# Editing an antibody Fv against an Amycolatopsis PE domain-containing protein

Target, a PE domain-containing protein from Amycolatopsis: MATGGADPAGSGFAMDAAGLTAVIRLWEDQLAQVVADGREIEEILAVFRAPGTDPASVEYAAAGADSLRTLREQNESMRRYVQDYLGRLRTARDRTVEADRANADLGRLR

Starting Fv, numbered sequentially along each chain: VH: QVQLQQSGAELVRAGSSVKMSCKASGYTFIQYFMNWVKQRPGQGLEWIGYIFPYNGKTSYNEKFKGKTTLTVDRSSSTAYMQLRSLTSEDAAVYFCARVDEDLDRGSAYYFGSWGQGTTLTVSS VL: DIQMTQTTSSLSASLGDRVTISCRASQDISRNLNWYQQKPDGTVKLLIYYADKLQSGVPSRFSGSGSGTDYSLTISNLEHEDIATYFCQQYYLGKYTFGGGTKLEIK

In silico complex, binder last:
Amino acid sequence: MATGGADPAGSGFAMDAAGLTAVIRLWEDQLAQVVADGREIEEILAVFRAPGTDPASVEYAAAGADSLRTLREQNESMRRYVQDYLGRLRTARDRTVEADRANADLGRLR
Amino acid sequence: QVQLQQSGAELVRAGSSVKMSCKASGYTFIQYFMNWVKQRPGQGLEWIGYIFPYNGKTSYNEKFKGKTTLTVDRSSSTAYMQLRSLTSEDAAVYFCARVDEDLDRGSAYYFGSWGQGTTLTVSS
Amino acid sequence: DIQMTQTTSSLSASLGDRVTISCRASQDISRNLNWYQQKPDGTVKLLIYYADKLQSGVPSRFSGSGSGTDYSLTISNLEHEDIATYFCQQYYLGKYTFGGGTKLEIK
Repeated sequence: MATGGADPAGSGFAMDAAGLTAVIRLWEDQLAQVVADGREIEEILAVFRAPGTDPASVEYAAAGADSLRTLREQNESMRRYVQDYLGRLRTARDRTVEADRANADLGRLR
Repeated sequence: QVQLQQSGAELVRAGSSVKMSCKASGYTFIQYFMNWVKQRPGQGLEWIGYIFPYNGKTSYNEKFKGKTTLTVDRSSSTAYMQLRSLTSEDAAVYFCARVDEDLDRGSAYYFGSWGQGTTLTVSS
Repeated sequence: DIQMTQTTSSLSASLGDRVTISCRASQDISRNLNWYQQKPDGTVKLLIYYADKLQSGVPSRFSGSGSGTDYSLTISNLEHEDIATYFCQQYYLGKYTFGGGTKLEIK
């Protein structure tokens, strides 16, 4: 990145607000997909039943339900992670916007 | 912050169709399910169905499957509900509501934000 | 489908009273129960979710309780702003059912 050093304006090091906005939008889309996946897991759990009453059918259904519950837990953990990460990205974006406004105001006073 | 602004009251003839809107703001539209609720005069609340704006997936209360179509326009952050073949039974106030969740206590789901409602009157 | 019953359709109480509104599910709903308030102007808001969790911004005089099939909403120290209709709602896997509502009037 040719502008990674200090410029006379002192602004070459930080990711700009447009770059952060693009990353935020990418992760917003990923969160929406994780939410959609979570709903599909819940719908499968709601209708998942043993194919019969014999012991083998009951054992099959129990193992399948356990696997689905594990998948639900993993989906929930991913939702928490992405929600938290988006929060941090939005905070960084807000701070970058405020710094750019403050620098623009100082430039006008000079 | 979160706002759901519904379209204005409708007066429509029996047998025709109506399409009403719910414009969302203050949050990321594609990440939350949007629900619709019916309330007839002097009666309680009845769940109609939902749509997920990310992928357009819908689910309906069986009572409303032949009556109702839910759609979204992601570019305007707006959800729509169309009612067809209107009868006097369709005269009601209709709400949109966003589903929120709380993952800390298991997946708890609730209607955390509501639109102001759209009144539908059906004339003979 | 799960049916939700609020046997009391209306009740009257005085300012400062404590009232309890009941809601019964046709089967065990494992505390997947929410309470909503509808003001006379028609606006609806969430009060309680997951049987007993108070929504942000809701006064602490509101509380929820219950498990299994039997749930209740308690309002302490009634105020004029509490004139409303109260609905319980159960959630089960993307489907929602409301109770019939309990209209609260203040004498």

All structures and binding effects reported here are model predictions, not experimental findings.

## Design 1

VH I30M+L103V+S107G+Y109L altered Ile30, which lay against target Asp29 and Ala32, and three CDR-H3 residues. Of these, Leu103 packed against target Glu76, Arg79 and Arg80, Ser107 hydrogen-bonded to target Glu76, and Tyr109 grazed target Arg39 and Arg79.

With these edits, predicted binding became far worse than for the starting design. No reliable pose emerged. A shorter side chain at VH 103 and the missing hydroxyl at VH 107 may have loosened the loop's hold.

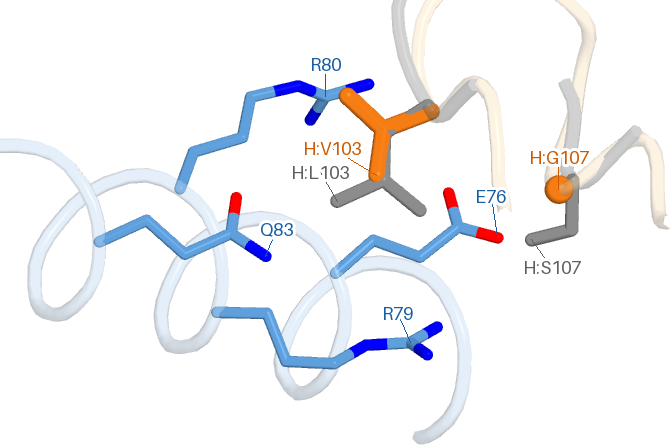
VH L103V+S107G overlaid on the earlier pose near target Glu76, Arg79 and Arg80, with old side chains gray, new ones orange and target residues blue. Dashes in these pictures mark polar contacts in a single prediction; the description keeps to bonds found in a majority of the models.

## Design 2

VH Y54K+S107H and VL L93M replaced the VH Ser107 hydroxyl, VL Leu93 beside target Ala46, and VH Tyr54, which covered target Ala32 and Gln33 and hydrogen-bonded to the latter.

With these introduced, modelled affinity fell sharply, and the binding mode was unresolved. A flexible, charged lysine probably substituted poorly for the flat ring.

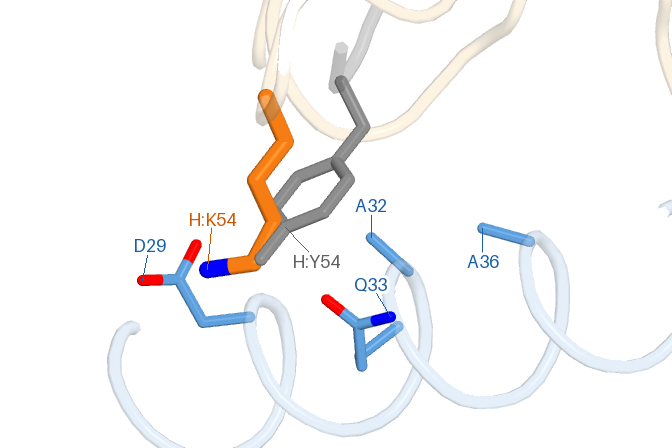
VH Y54K near target Asp29, Ala32 and Gln33.

## Design 3

In VH Q31V+F52I+S107Y+Y109V, the outgoing Gln31 had touched target Glu28, Leu31 and Ala32 and hydrogen-bonded to the Glu28 backbone. VH Phe52 had covered target Ala32, Val35 and Ala36, while VH Ser107 and Tyr109 sat as in design 1.

The variant lost predicted affinity. VH Val31 retained only target Leu31, VH Ile52 merely brushed target Ala36, and VH Val109 skimmed target Arg39. VH Tyr107 met target Glu42 instead of Glu76, and the salt bridge from VH Lys57 to target Glu43 disappeared. The smaller side chains likely left the nonpolar helix face underpacked.

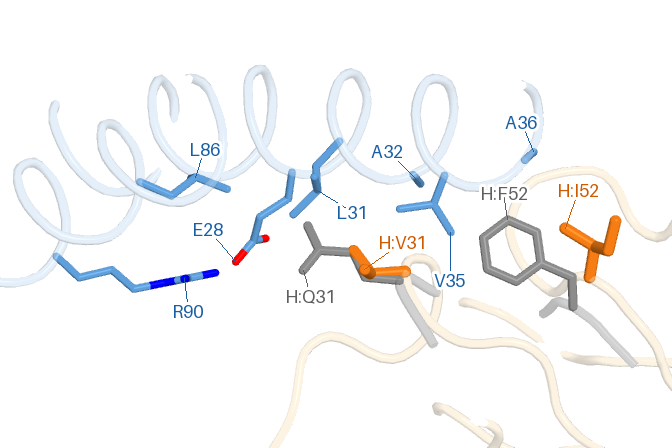
VH Q31V+F52I near target Leu31, Ala32, Val35 and Ala36.

## Design 4

VH Y50F+Y54M+L103R and VL G94A changed VH Tyr50, which hydrogen-bonded to target Arg39 and Glu43, and VL Gly94, at the fringe of target Arg39. The packing residues VH Tyr54 and Leu103 also changed.

Computed binding worsened greatly, with no dependable pose. Phenylalanine lacks the hydroxyl for those bonds, and target Arg79 and Arg80 may have repelled VH Arg103.

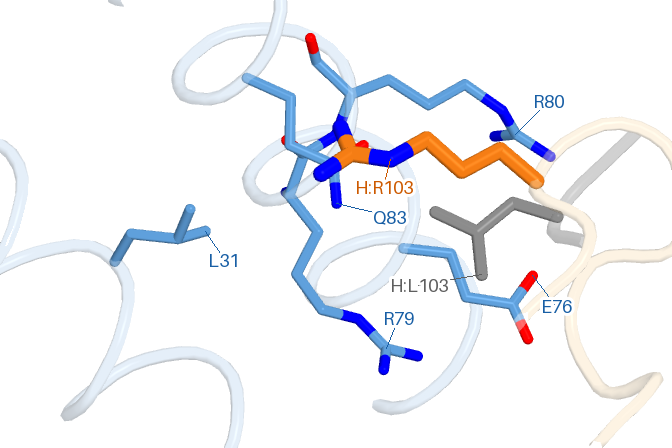
VH L103R overlaid on the earlier pose near target Glu76, Arg79 and Arg80.

## Design 5

VH F52R+Y54I and VL L93W exchanged both CDR-H2 rings lying over target Ala32, along with the leucine against target Ala46.

With these in place, predicted affinity dropped steeply and the complex could not be placed reliably. Arginine was probably ill suited to the alanine and valine surface beneath VH 52.

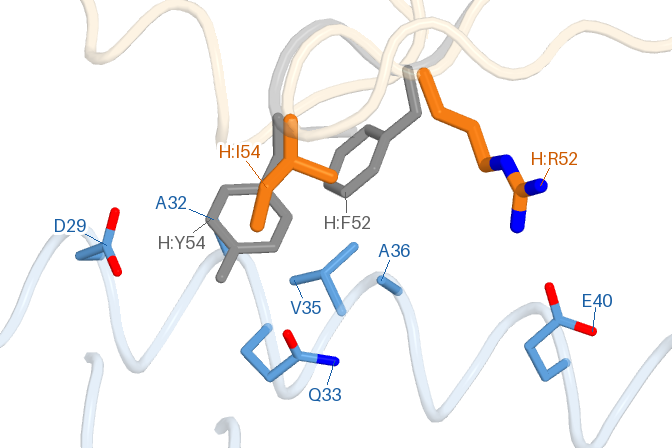
VH F52R+Y54I overlaid on the earlier pose near target Ala32, Gln33, Val35 and Ala36.

## Design 6

VH F33Y+Y50F+Y54K+S107R altered Phe33, which rested on target Val35 and Arg39, and the hydrogen-bonding residues VH Tyr50, Tyr54 and Ser107.

This variant lost much of its modelled affinity and had no well-defined pose. Removing the hydroxyls that engaged target Gln33, Arg39, Glu43 and Glu76 was a plausible cause.

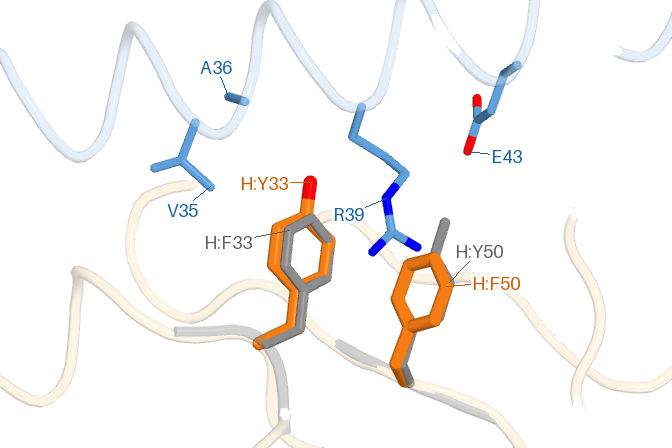
VH F33Y+Y50F overlaid on the earlier pose near target Val35, Arg39 and Glu43.

## Design 7

VH F33R+Y54L+L103Y replaced side chains that packed around target Val35, Ala32 and Arg79, respectively.

Predicted binding was far weaker, and the pose was uncertain. VH Arg33 may have been repelled by target Arg39. Every design that replaced VH Tyr54 had fared similarly, although none changed it alone.

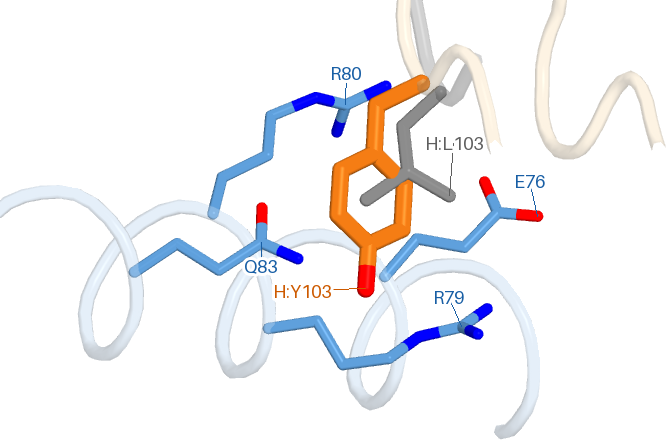
VH L103Y overlaid on the earlier pose near target Glu76, Arg79 and Arg80.

## Design 8

VH Q31I+V99E+G106F changed Gln31, which touched target Glu28, Leu31 and Ala32, and two CDR-H3 residues with no persistent target contact.

With these introduced, computed affinity rose, and the design became the running best. VH Ile31 gave up target Glu28 but stayed on Leu31 and Ala32. VH Glu99 formed a salt bridge with target Arg39, and VH Phe106 lay against target Glu76 and Arg80. Recruiting unused positions while sparing the aromatic core probably helped, though individual contributions were not separable.

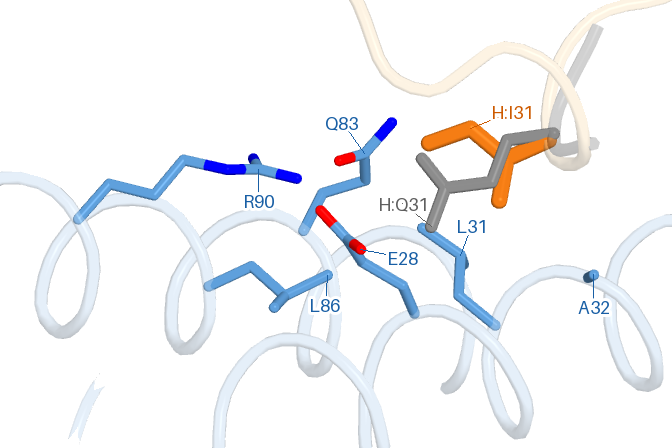
VH Q31I near target Glu28, Leu31 and Ala32.

## Design 9

VH F33Y+N55A+F106L, built on design 8, altered Phe33 over target Val35 and Arg39, Asn55 at the edge of target Ala36, and Phe106 against target Glu76 and Arg80.

The variant lost predicted affinity relative to the running best. VH Tyr33 kept target Arg39 but not Val35, VH Ala55 made no lasting contact, and VH Leu106 traded target Arg80 for Arg72. VH Tyr54 also stopped packing against target Gln33. New contacts elsewhere, including a salt bridge from VH Arg74 to target Asp29, apparently did not offset the poorer central fit.

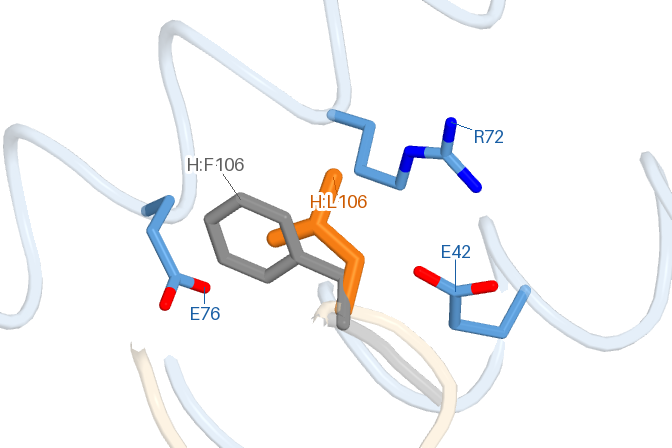
VH F106L near target Arg72 and Glu76, with the old binder overlaid on the new pose.

## Design 10

VH I30T+I31L+D104E and VL K53F were made on design 8. VH Ile30 had touched target Ala32, VH Ile31 target Leu31 and Ala32, and VH Asp104 just the edge of target Arg80. VL Lys53 had no stable contact.

Modelled binding improved, making this the running best. VH Leu31 added packing against target Glu28, whereas VH Thr30 and Glu104 made only marginal contacts and VL Phe53 no steady ones. The unedited VL Tyr91 gained packing against target Arg39 and Glu42 and a hydrogen bond to Arg39, while VH Thr28 lost its bond to target Arg90. Leucine's reach and the greater VL involvement may explain the gain, but no edit was isolated.

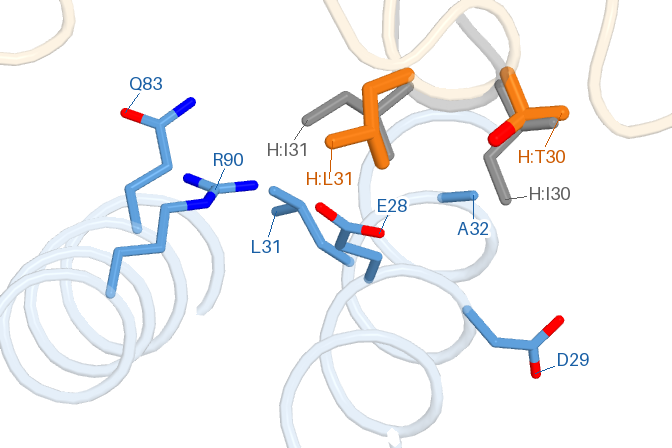
VH I31L+I30T near target Glu28, Asp29, Leu31 and Ala32.

## Design 11

VH F33T+Y109I and VL Y91N removed three rings from design 10. VH Phe33 had covered target Val35 and Arg39, VH Tyr109 had hydrogen-bonded to target Arg79, and VL Tyr91 had packed against and bonded to target Arg39 and Glu42.

With these edits, predicted affinity fell heavily. VH Thr33 hydrogen-bonded to target Arg39 but missed Val35, while VH Ile109 and VL Asn91 disengaged. VH Tyr50 lost its bond to target Glu43, and VL Leu93 left target Glu42 and Leu45. The rings had probably supported their neighbours as well.

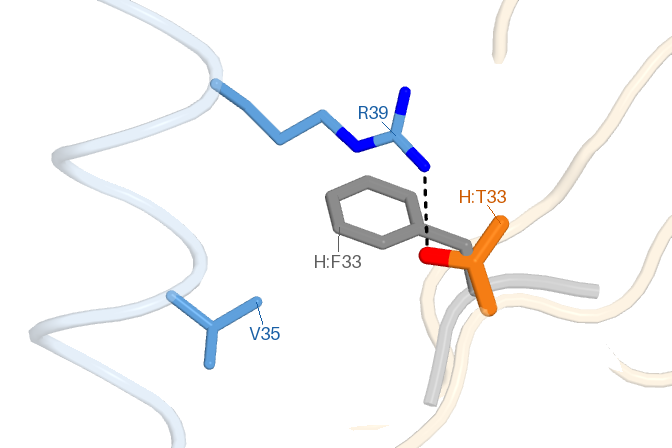
VH F33T near target Val35 and Arg39.

## Design 12

VH K57Y+T58A+L103F+E104D changed Lys57, which formed salt bridges with target Glu40 and Glu43, and Thr58, which had no steady contact. VH Leu103 had packed against target Glu76, Arg79 and Arg80, its backbone bonded to Arg80, which VH Glu104 only brushed.

The variant lost a great deal of computed affinity against design 10 and gave no reliable pose. Neutral tyrosine could not supply the charge pairing, and phenylalanine may have fitted the leucine's site poorly.

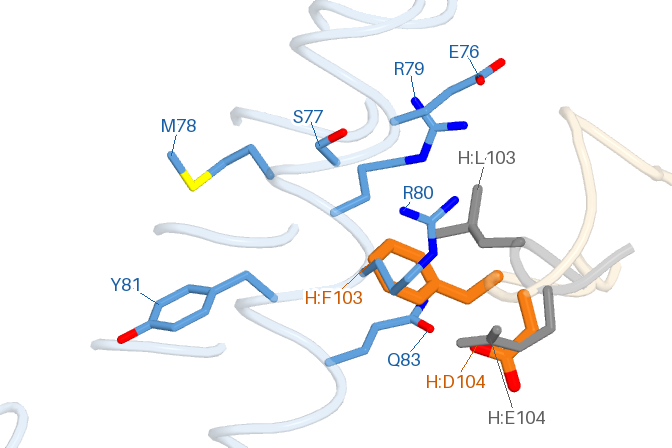
VH L103F+E104D overlaid on the earlier pose near target Glu76, Arg79 and Arg80.

## Design 13

VH L31I+K57Y+L103P altered the running best's contacts around target Leu31, Glu40 and Arg80, respectively.

Predicted binding became far worse, with the pose unresolved. Since VH Ile31 had been tolerated in design 8, the likelier causes were the missing lysine charge and proline's constraint on the CDR-H3 backbone.

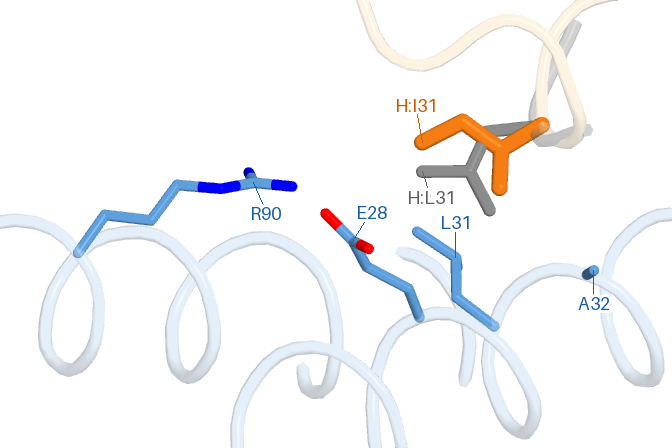
VH L31I overlaid on the earlier pose near target Glu28, Leu31 and Ala32.

## Design 14

VH F33N+S107A+Y109I removed the ring over target Val35 and Arg39 and the hydroxyls bonded to target Glu76 and Arg79.

With these introduced, modelled affinity fell far below that of the running best. VH Asn33 and Ile109 only grazed target Arg39, and VH Ala107 scarcely reached target Glu76. VH Leu31 slipped off target Glu28, and VH Tyr50 lost its hold on target Arg39 and Glu43. As in design 11, losing the rings seemed to unsettle the surrounding interface.

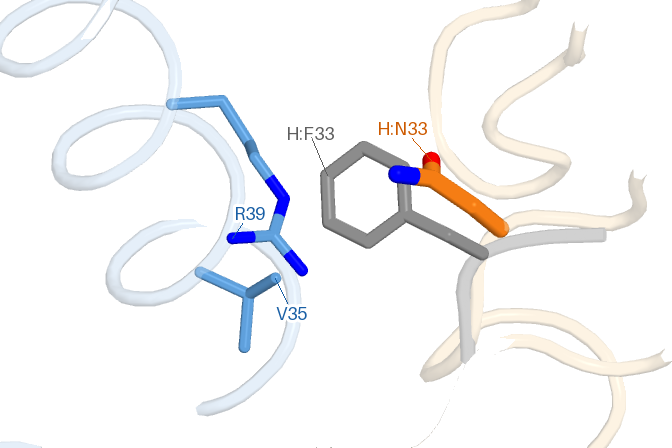
VH F33N near target Val35 and Arg39.

## What the predictions favor

Design 10 was best overall, with a confidently modelled interface and far better predicted binding than the start. It carried VH I30T+Q31L+V99E+D104E+G106F and VL K53F.

Final sequence: VH: QVQLQQSGAELVRAGSSVKMSCKASGYTFTLYFMNWVKQRPGQGLEWIGYIFPYNGKTSYNEKFKGKTTLTVDRSSSTAYMQLRSLTSEDAAVYFCAREDEDLERFSAYYFGSWGQGTTLTVSS VL: DIQMTQTTSSLSASLGDRVTISCRASQDISRNLNWYQQKPDGTVKLLIYYADFLQSGVPSRFSGSGSGTDYSLTISNLEHEDIATYFCQQYYLGKYTFGGGTKLEIK

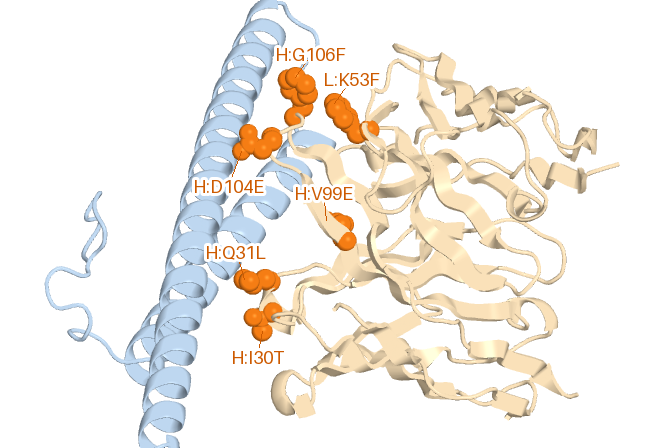
The final complex, with the target pale blue, the binder pale orange and side chains that differ from the start as orange spheres.

The predictions favored nonpolar cover for target Leu31, Ala32, Val35 and Ala36, supplied by leucine at VH 31 and the rings of VH Phe33, Phe52 and Tyr54. VL Leu93 extended that cover to target Leu45 and Ala46.

Charged target residues were best met by opposite charges: VH Glu99 for Arg39, VH Glu101 for Arg79, and VH Lys57 for Glu40 and Glu43. Hydroxyls at VH Thr28, Tyr50, Tyr54, Ser107 and Tyr109 and VL Tyr91 suited the polar surface, while VH Leu103 fitted against target Glu76, Arg79 and Arg80.

The models disfavored shrinking the central rings, removing those hydroxyls or the VH Lys57 charge, replacing VH Leu103, and placing arginine beside the target's own arginines. Because edits were always combined, these single-position preferences remain inferences.